Designing a minibinder for a Listeria phage-related integrase

The starting design is a 63-residue minibinder with three helices, and it lays the third across a largely hydrophobic, helical surface of its target, the N-terminal part of a putative phage-related integrase from Listeria. All structures and binding outcomes described here are computed predictions, not experimental measurements.

Target sequence: MANIVKTETGWKYRVSYKEAGKYKVKSKSGFPTKKQALLAASEMEDKLHRGVDINAGEANFVETFKEWYTTFRKQKKSIENDKHYDYAIKFCEKYFVGLKINDVNRTTYQKAINEFAKTHAKETTRKRHVYVRTRHLIKTN

Starting design: MDWFEEAIDYQEENGPEEAKDLIREAREEYRKYRDSSASRPEKIMAIVKGVILLVAAFLVANQ

Predicted starting complex, target first:
Amino acid sequence: MANIVKTETGWKYRVSYKEAGKYKVKSKSGFPTKKQALLAASEMEDKLHRGVDINAGEANFVETFKEWYTTFRKQKKSIENDKHYDYAIKFCEKYFVGLKINDVNRTTYQKAINEFAKTHAKETTRKRHVYVRTRHLIKTN
Amino acid sequence: MDWFEEAIDYQEENGPEEAKDLIREAREEYRKYRDSSASRPEKIMAIVKGVILLVAAFLVANQ
Repeated sequence: MANIVKTETGWKYRVSYKEAGKYKVKSKSGFPTKKQALLAASEMEDKLHRGVDINAGEANFVETFKEWYTTFRKQKKSIENDKHYDYAIKFCEKYFVGLKINDVNRTTYQKAINEFAKTHAKETTRKRHVYVRTRHLIKTN
Repeated sequence: MDWFEEAIDYQEENGPEEAKDLIREAREEYRKYRDSSASRPEKIMAIVKGVILLVAAFLVANQ
């Protein structure tokens, strides 16, 4: 639904849409005429309607994996492999909570590693080489 | 996605032997992600599974 209003800078549209169960608004202003704002709003609505493929990466990361794991994978693996996945899921529940799949990137991964290291900094020194090298790779870019 | 391959390469070369199976699985998911014939949902799941495997390998290295 597009809402067109006149503003100090011209004309503005607001297009409401629903994404991952939440209402969101896309807006743009500065159009010289109402007709131009209406056309731009229609184009935006068309993009949002066609955005199903774009939204695939908008799903919650942790929930997507847990749904797949419990539905399709857990019943086919040995108990040993389940342990590794359980630990990884718990890590992600703590450090990736609320992140969309598209939000998991170099920066968010590095932040998670850094926060994990803070809470385990007083443990053993023999484990530090893996996380230090990952940090250095990000820094050199 | 460059960061993902870099992390896999680093852990494969420098990580403990106990993590090698996890890293191998993560590289397989990266390959699925790069497959030009893979559907969008398949690529998305490859990203999710690959990241989880990378995290699992990291945790094994930091036990």

Along helix 3, the binder's Val48, Val51 and Ile52 gather around the target's Phe61, while its Val55, Phe58 and Leu59 cover a patch that includes the target's Phe91, Ile113 and Phe116. The other helices add salt bridges, from binder Glu6 to target Arg106 and from binder Glu25 to target Arg73. Every substitution below is made in the binder, on the best design so far, and is judged against that design.

1. What happens on changing asparagine 14 to phenylalanine in helix 1 and alanine 61 to valine in helix 3? Prediction: The design ranks lower. Asn14 made a backbone hydrogen bond to the target's His129, whereas Phe14 finds no lasting partner. Val61 rests against the target's Lys127, but the binder's Gln63 loses its backbone hydrogen bond to that residue. The lost bonds may outweigh the added packing, and neither substitution is kept.

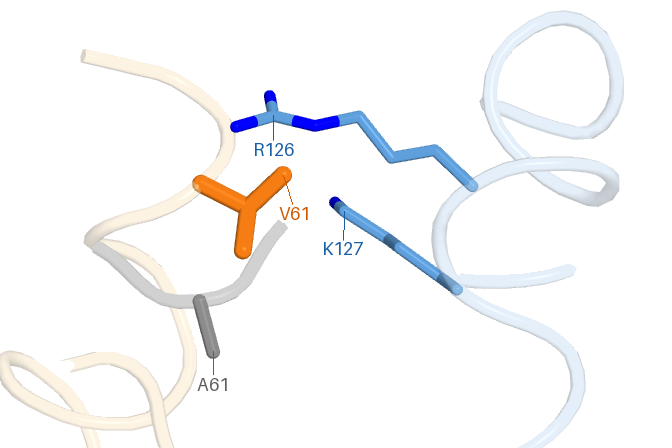
Alanine 61 to valine, with the old side chain in gray, the new one in orange, and the target's Arg126 and Lys127 in blue. In every panel, a dashed line is a polar contact in that particular model; a bond that most other predictions lack is treated as absent in the text.

2. How does arginine 40 to methionine, in helix 3, fare? Prediction: The ranking is about the same. Arg40 hydrogen-bonded to the backbone of the target's Asp53, and Met40 instead lies against Val52 and Asp53. The binder's Glu25 salt bridge and Gln63 hydrogen bond also disappear. Nonpolar contact may offset these polar losses, but the starting design stays.

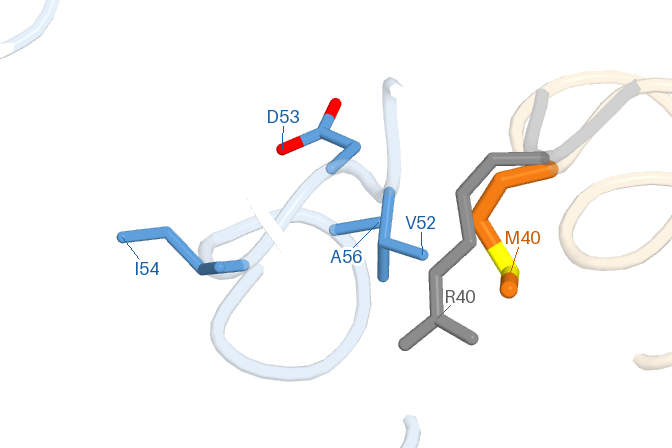
Arginine 40 to methionine, beside the target's Val52 and Asp53.

3. What about arginine 40 to isoleucine together with valine 55 to proline, both in helix 3? Prediction: This design ranks far lower and is set aside. Arg40 reached the target's Asp53 and Val55 met its Ala88 and Phe91, but now the binder cannot be placed reliably. Proline lacks the backbone NH that a helix needs, so disruption of the main binding helix is a likely cause, though its effect is not isolated.

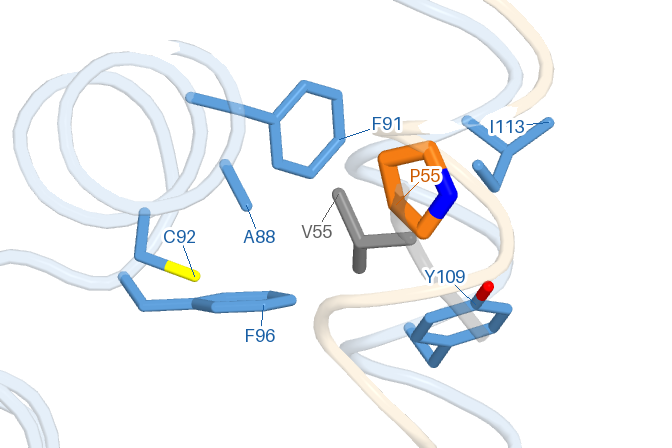
Valine 55 to proline, with the target's Ala88, Phe91 and Cys92.

4. Does it matter if helix 3 changes isoleucine 44 to valine and isoleucine 52 to leucine? Prediction: The rank hardly moves, and the pair is not kept. The shorter Val44 still touches the target's Ala56 but no longer reaches Ile101. Leu52 trades the target's Phe61, Phe65, Tyr85 and Cys92 for Ala88 and Ile89. That so much can change to so little effect suggests the original fit of Ile52 is not essential.

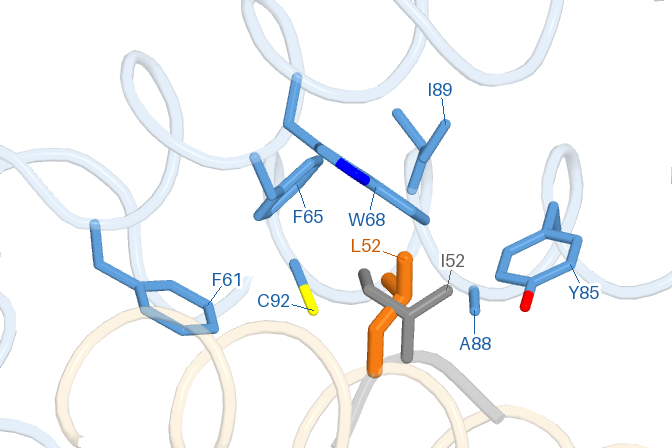
Isoleucine 52 to leucine, among the target's Phe61, Phe65, Ala88 and Ile89.

5. What follows from changing leucine 54 to tyrosine and phenylalanine 58 to asparagine, a turn apart on helix 3? Prediction: A far lower rank follows, so both are dropped. Leu54 lay against the target's Tyr109, and Phe58 against its Ile113 and Phe116. No trustworthy arrangement of the new complex emerges. A small polar asparagine probably covers this hydrophobic patch poorly, and tyrosine may crowd its neighbors, but either could be responsible.

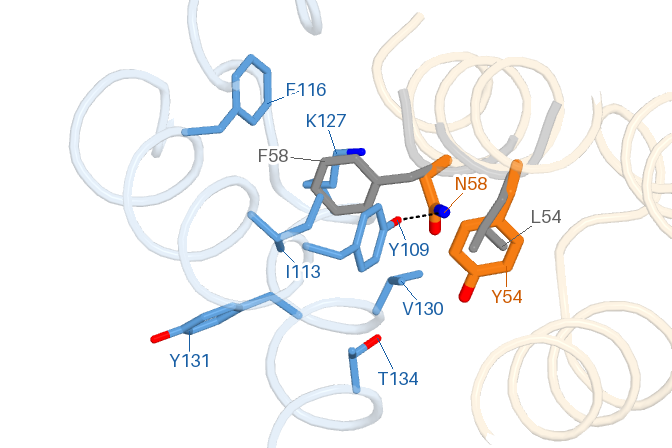
Leucine 54 to tyrosine and phenylalanine 58 to asparagine, with the target's Tyr109, Ile113 and Phe116.

6. How do leucine 59 to tyrosine and alanine 61 to tyrosine work out near the end of helix 3? Prediction: The pair ranks lower and is not kept. Leu59 touched the target's Tyr87, Phe91 and Phe116, of which Tyr59 retains only Tyr87. Tyr61 gains contact with the target's Arg126 and Val130, but this may be poor compensation for leaving the phenylalanines and losing the binder's Gln63 hydrogen bond.

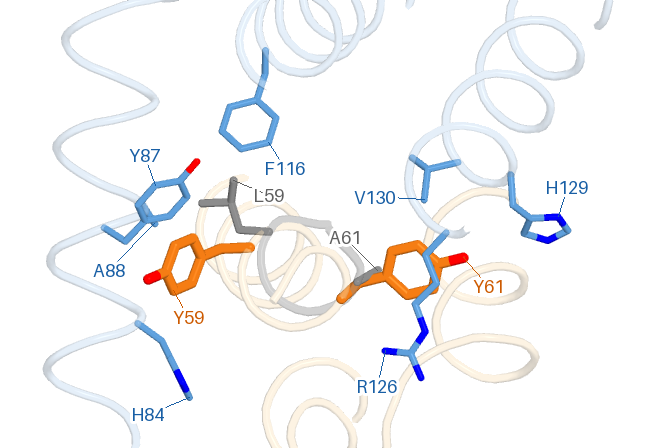
Leucine 59 to tyrosine and alanine 61 to tyrosine, with the target's Tyr87, Phe116, Arg126 and Val130.

7. What is the effect of glutamate 6 to isoleucine in helix 1 with isoleucine 52 to serine in helix 3? Prediction: The design ranks about level with the best design so far, which stays. Ile6 gives up the salt bridge to the target's Arg106 and touches Asn141, while Ser52 keeps only the target's Phe65. Either both losses are cheap, or a benefit at one position hides a cost at the other.

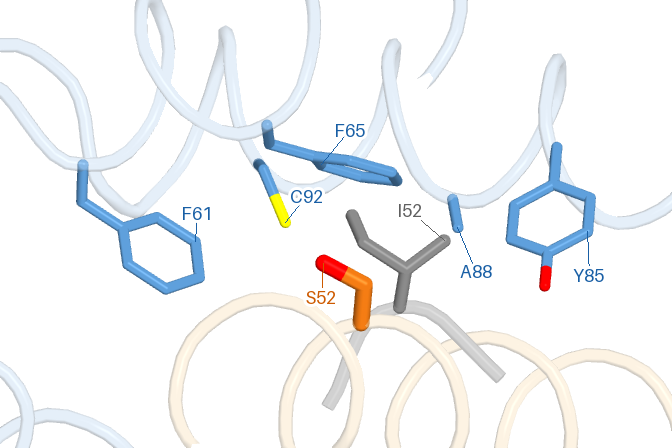
Isoleucine 52 to serine, with the target's Phe61, Phe65 and Tyr85.

8. Where does leucine 59 to phenylalanine leave the design when made alone? Prediction: It ranks lower. Phe59 keeps the target's Tyr87, Phe91 and Phe116 and adds Ala88, while the binder's Leu22 loses the target's His84. The contacts do not clearly explain the drop. Both designs with a ring at position 59 rank lower, which hints that leucine fits this space better, and Leu59 stays.

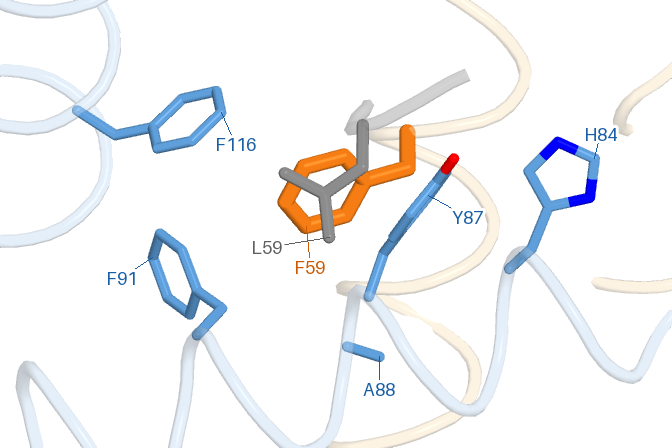
Leucine 59 to phenylalanine, among the target's Tyr87, Ala88, Phe91 and Phe116.

9. What does isoleucine 52 to glycine do in the middle of helix 3? Prediction: The design ranks higher and becomes the best design so far. Ile52 pressed against the target's Phe61, Phe65, Tyr85 and Cys92, whereas Gly52 only grazes Phe61, Phe65 and Ala88. The binder shifts, and its Val48 gains the target's Thr64. Glycine usually costs helix stability, but removing the side chain may let this helix settle in a way that leucine and even serine do not.

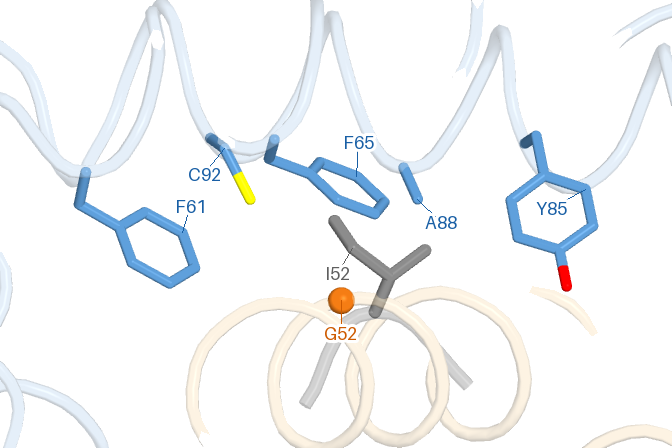
Isoleucine 52 to glycine, facing the target's Phe61, Phe65, Tyr85, Ala88 and Cys92.

10. With Gly52 in place, how does methionine 45 to isoleucine in helix 3 compare? Prediction: It ranks lower, so Met45 remains. Methionine stretched across the target's Thr64 and Trp68, but isoleucine just brushes Thr64. A long, flexible side chain seems able to reach the tryptophan where a shorter, branched one cannot.

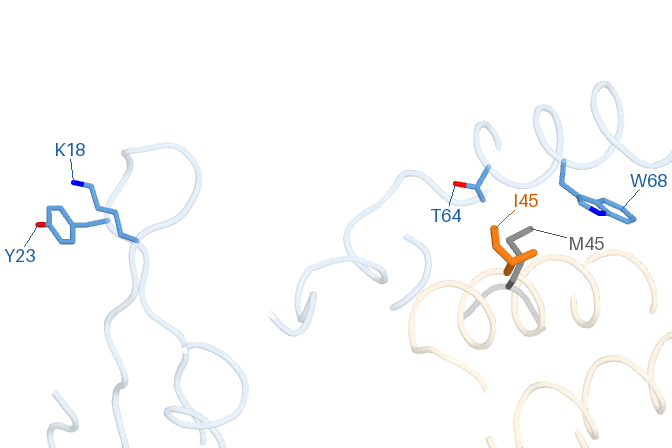
Methionine 45 to isoleucine, near the target's Thr64 and Trp68.

11. What comes of glutamate 13 to glutamine in helix 1? Prediction: The rank is essentially unchanged, and the substitution is not kept. Neither side chain holds a persistent contact with the target, which probably explains why removing the charge matters so little.

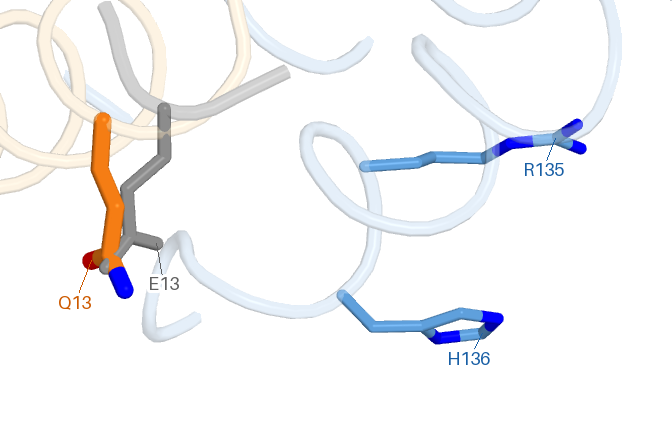
Glutamate 13 to glutamine, with the target's Arg135 and His136.

12. How does the design respond to lysine 49 to tyrosine in helix 3? Prediction: It ranks lower and is discarded. Lys49 lay along the target's Trp68, while Tyr49 leaves that ring and makes only glancing contact with Phe72, Arg73 and Tyr85. Lysine can offer an aromatic ring both a hydrocarbon stem and a positive charge, and losing that pairing may be the cost.

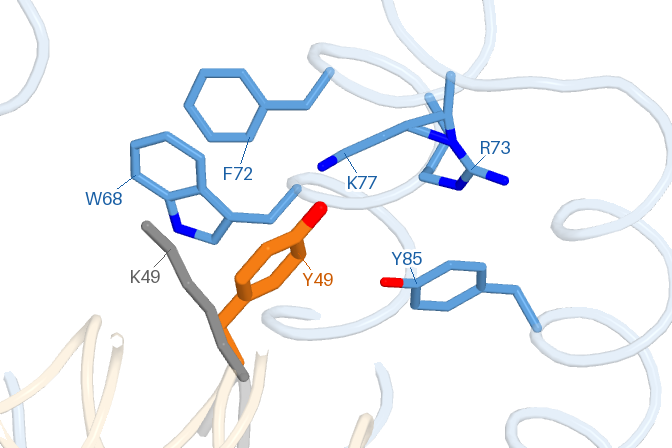
Lysine 49 to tyrosine, with the target's Trp68, Phe72, Arg73 and Tyr85.

13. What happens with lysine 49 to leucine? Prediction: This design also ranks lower, and Lys49 stays. Leucine does keep contact with the target's Trp68, although the binder shifts. Touching the tryptophan therefore appears insufficient, and the length or charge of lysine may be what counts.

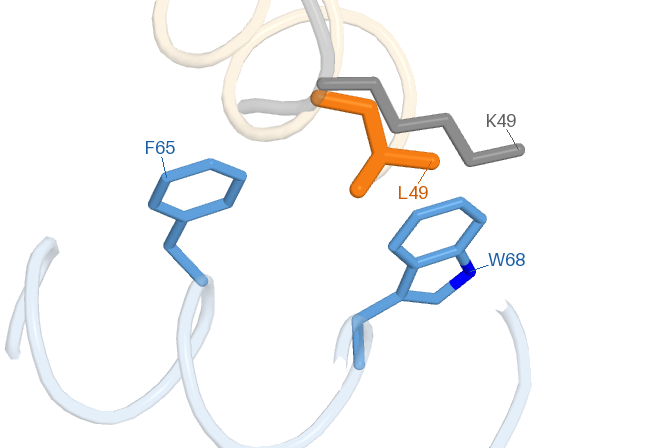
Lysine 49 to leucine, beside the target's Phe65 and Trp68.

14. How do tyrosine 10 to phenylalanine in helix 1 and valine 55 to alanine in helix 3 fare together? Prediction: They rank lower, and neither is carried forward. Tyr10 touches the target's His136 in the best design so far, and Phe10 moves to Arg133, Thr134 and Leu137. Val55 met the target's Ala88, Phe91 and Cys92, but Ala55 reaches only Phe91. Thinner packing at the center is a plausible cause, though the substitutions are not tested apart.

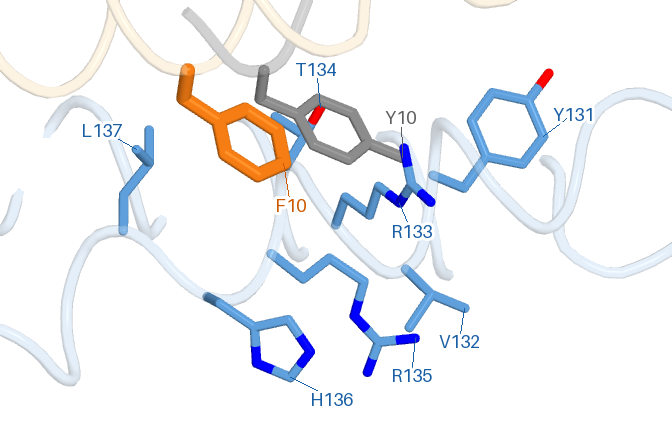
Tyrosine 10 to phenylalanine, with the target's Arg133, Thr134, His136 and Leu137.

15. Does alanine 56 to valine in helix 3 make a difference? Prediction: The design ranks about the same, so Ala56 is retained. Valine keeps alanine's contact with the target's His84 and adds Tyr85 and Ala88. Meanwhile the binder's Leu22 loses His84, and its Glu25 loses a hydrogen bond to Tyr85. The extra bulk may simply displace what its neighbors were providing.

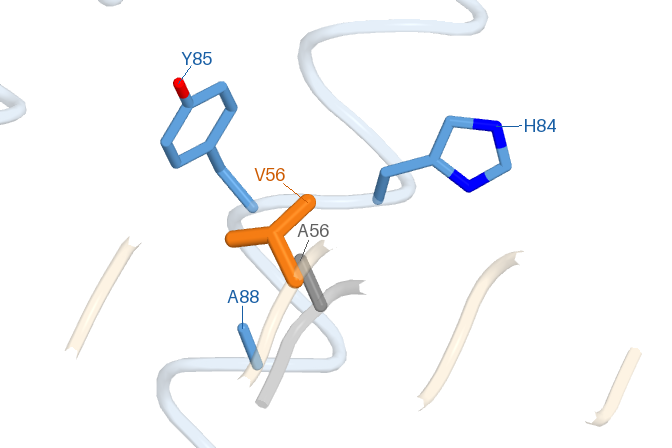
Alanine 56 to valine, with the target's His84, Tyr85 and Ala88.

16. What results from leucine 54 to valine and phenylalanine 58 to tyrosine in helix 3? Prediction: The result ranks lower and is not kept. Val54 still meets the target's Tyr109, and Tyr58 its Ile113 and Phe116, but the binder moves. The unchanged partners leave the drop unexplained. A shorter side chain at 54 or a hydroxyl in the nonpolar patch at 58 could each worsen the fit.

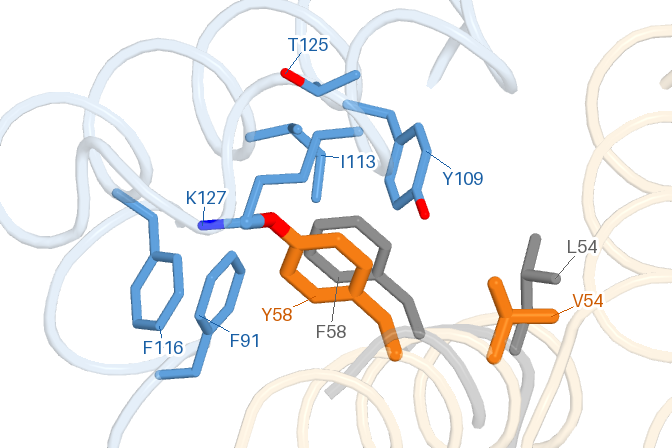
Leucine 54 to valine and phenylalanine 58 to tyrosine, with the target's Tyr109, Ile113 and Phe116.

17. What about leucine 22 to tyrosine in helix 2 with leucine 53 to serine in helix 3? Prediction: The pair ranks higher, and both join Gly52 in the best design so far. Leu22 simply touched the target's His84, whereas Tyr22 lies against His84 and Tyr85 and hydrogen-bonds to His84 and the backbone of Asn81. Ser53 replaces leucine's nonpolar contact with the target's Tyr85 with a hydrogen bond. This partly polar surface seems to suit hydroxyl groups, though neither substitution can be credited alone.

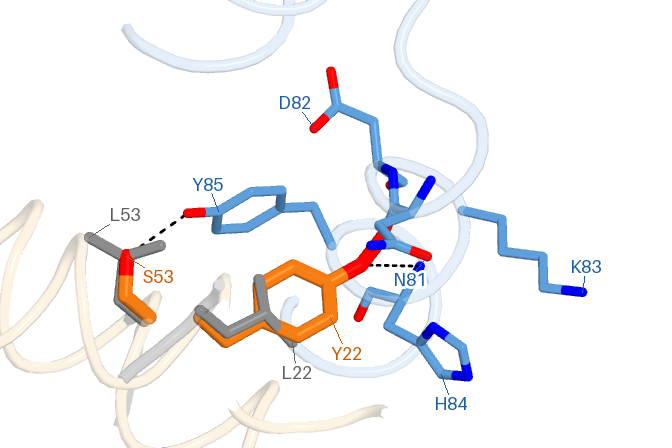
Leucine 22 to tyrosine and leucine 53 to serine, with the target's Asn81, His84 and Tyr85.

18. How do lysine 49 to arginine in helix 3 and glutamine 63 to glutamate at the binder's tail compare? Prediction: The ranking holds about steady, and the pair is not adopted. Arg49 rests on the target's Trp68 as lysine did, and Glu63 preserves the hydrogen bond that Gln63 now makes to the target's His84. Set beside tyrosine and leucine, arginine supports the idea that position 49 suits a long, positive side chain.

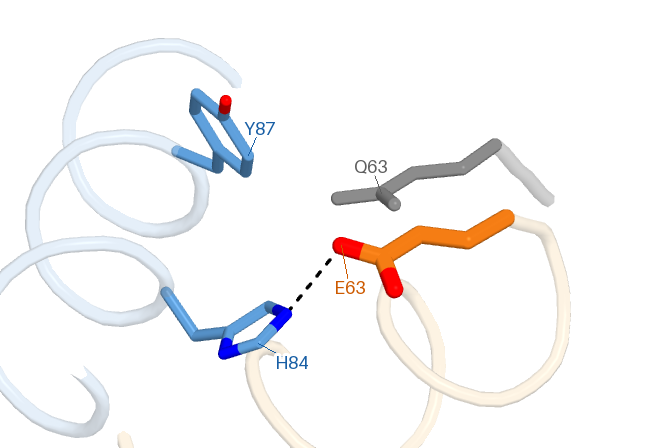
Glutamine 63 to glutamate, near the target's His84 and Tyr87.

19. What is the effect of proline 41 to arginine and isoleucine 47 to lysine, both in helix 3? Prediction: The design ranks higher, and both substitutions are kept. Arg41, like the proline before it, only skims the target around Asp53. Ile47 scarcely reached the target's Ile101, but Lys47 hydrogen-bonds to the backbone of Ile101 and Val104 and lies against Val104. Elsewhere, the binder's Glu25 gains a salt bridge to the target's Lys77, and its Tyr22 loses the bond to the Asn81 backbone. Lysine's pairing with backbone carbonyls is a plausible source of the gain, but replacing the proline may also contribute.

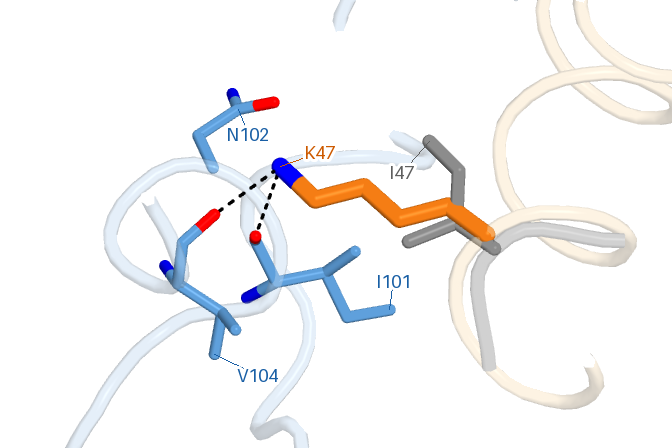
Isoleucine 47 to lysine, with the target's Ile101, Asn102 and Val104.

The best design overall is design 19, which carries Tyr22, Arg41, Lys47, Gly52 and Ser53. It ranks far higher than the starting design, and its interface is predicted with confidence.

Final design: MDWFEEAIDYQEENGPEEAKDYIREAREEYRKYRDSSASRREKIMAKVKGVGSLVAAFLVANQ

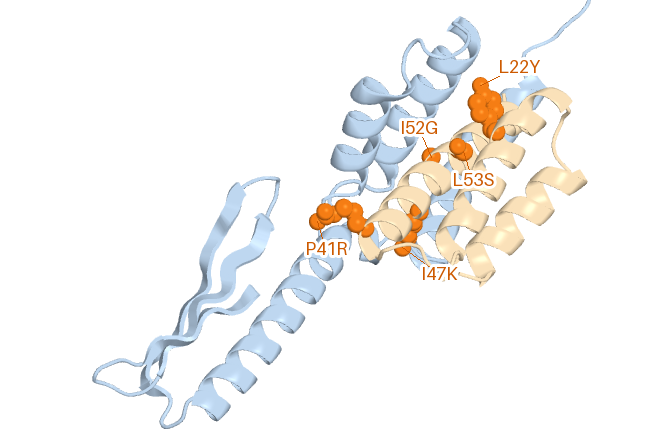
The whole final complex, with the target in pale blue, the binder in pale orange, and the side chains that differ from the start as orange spheres.

For this target, the predictions favor a helix with a continuous hydrophobic face. The binder's Val48 and Val51 meet the target's Phe61, its Leu54 meets Tyr109, and its Val55, Phe58 and Leu59 cover the region around Phe91 and Phe116. Within that face, position 52 does best as glycine. Beside the target's Trp68, long side chains are favored: methionine at binder position 45 and a positive residue at 49.

Around this core, the predictions favor polar partners, although the gains come from paired substitutions. The binder's Tyr22 and Ser53 offer hydroxyls to the target's His84 and Tyr85, and its Lys47, introduced with Arg41, reaches the target's backbone at Ile101 and Val104. Binder positions 13, 40 and 56 tolerate the single substitutions tried there.

The predictions argue against rings at binder position 59, isoleucine at 45, and tyrosine or leucine at 49. Paired substitutions also caution against proline or alanine at 55, replacing Leu54 and Phe58 together, and enlarging Ala61. Added contact alone is a poor guide to predicted binding here, so judge each side chain by how it lets the whole helix sit.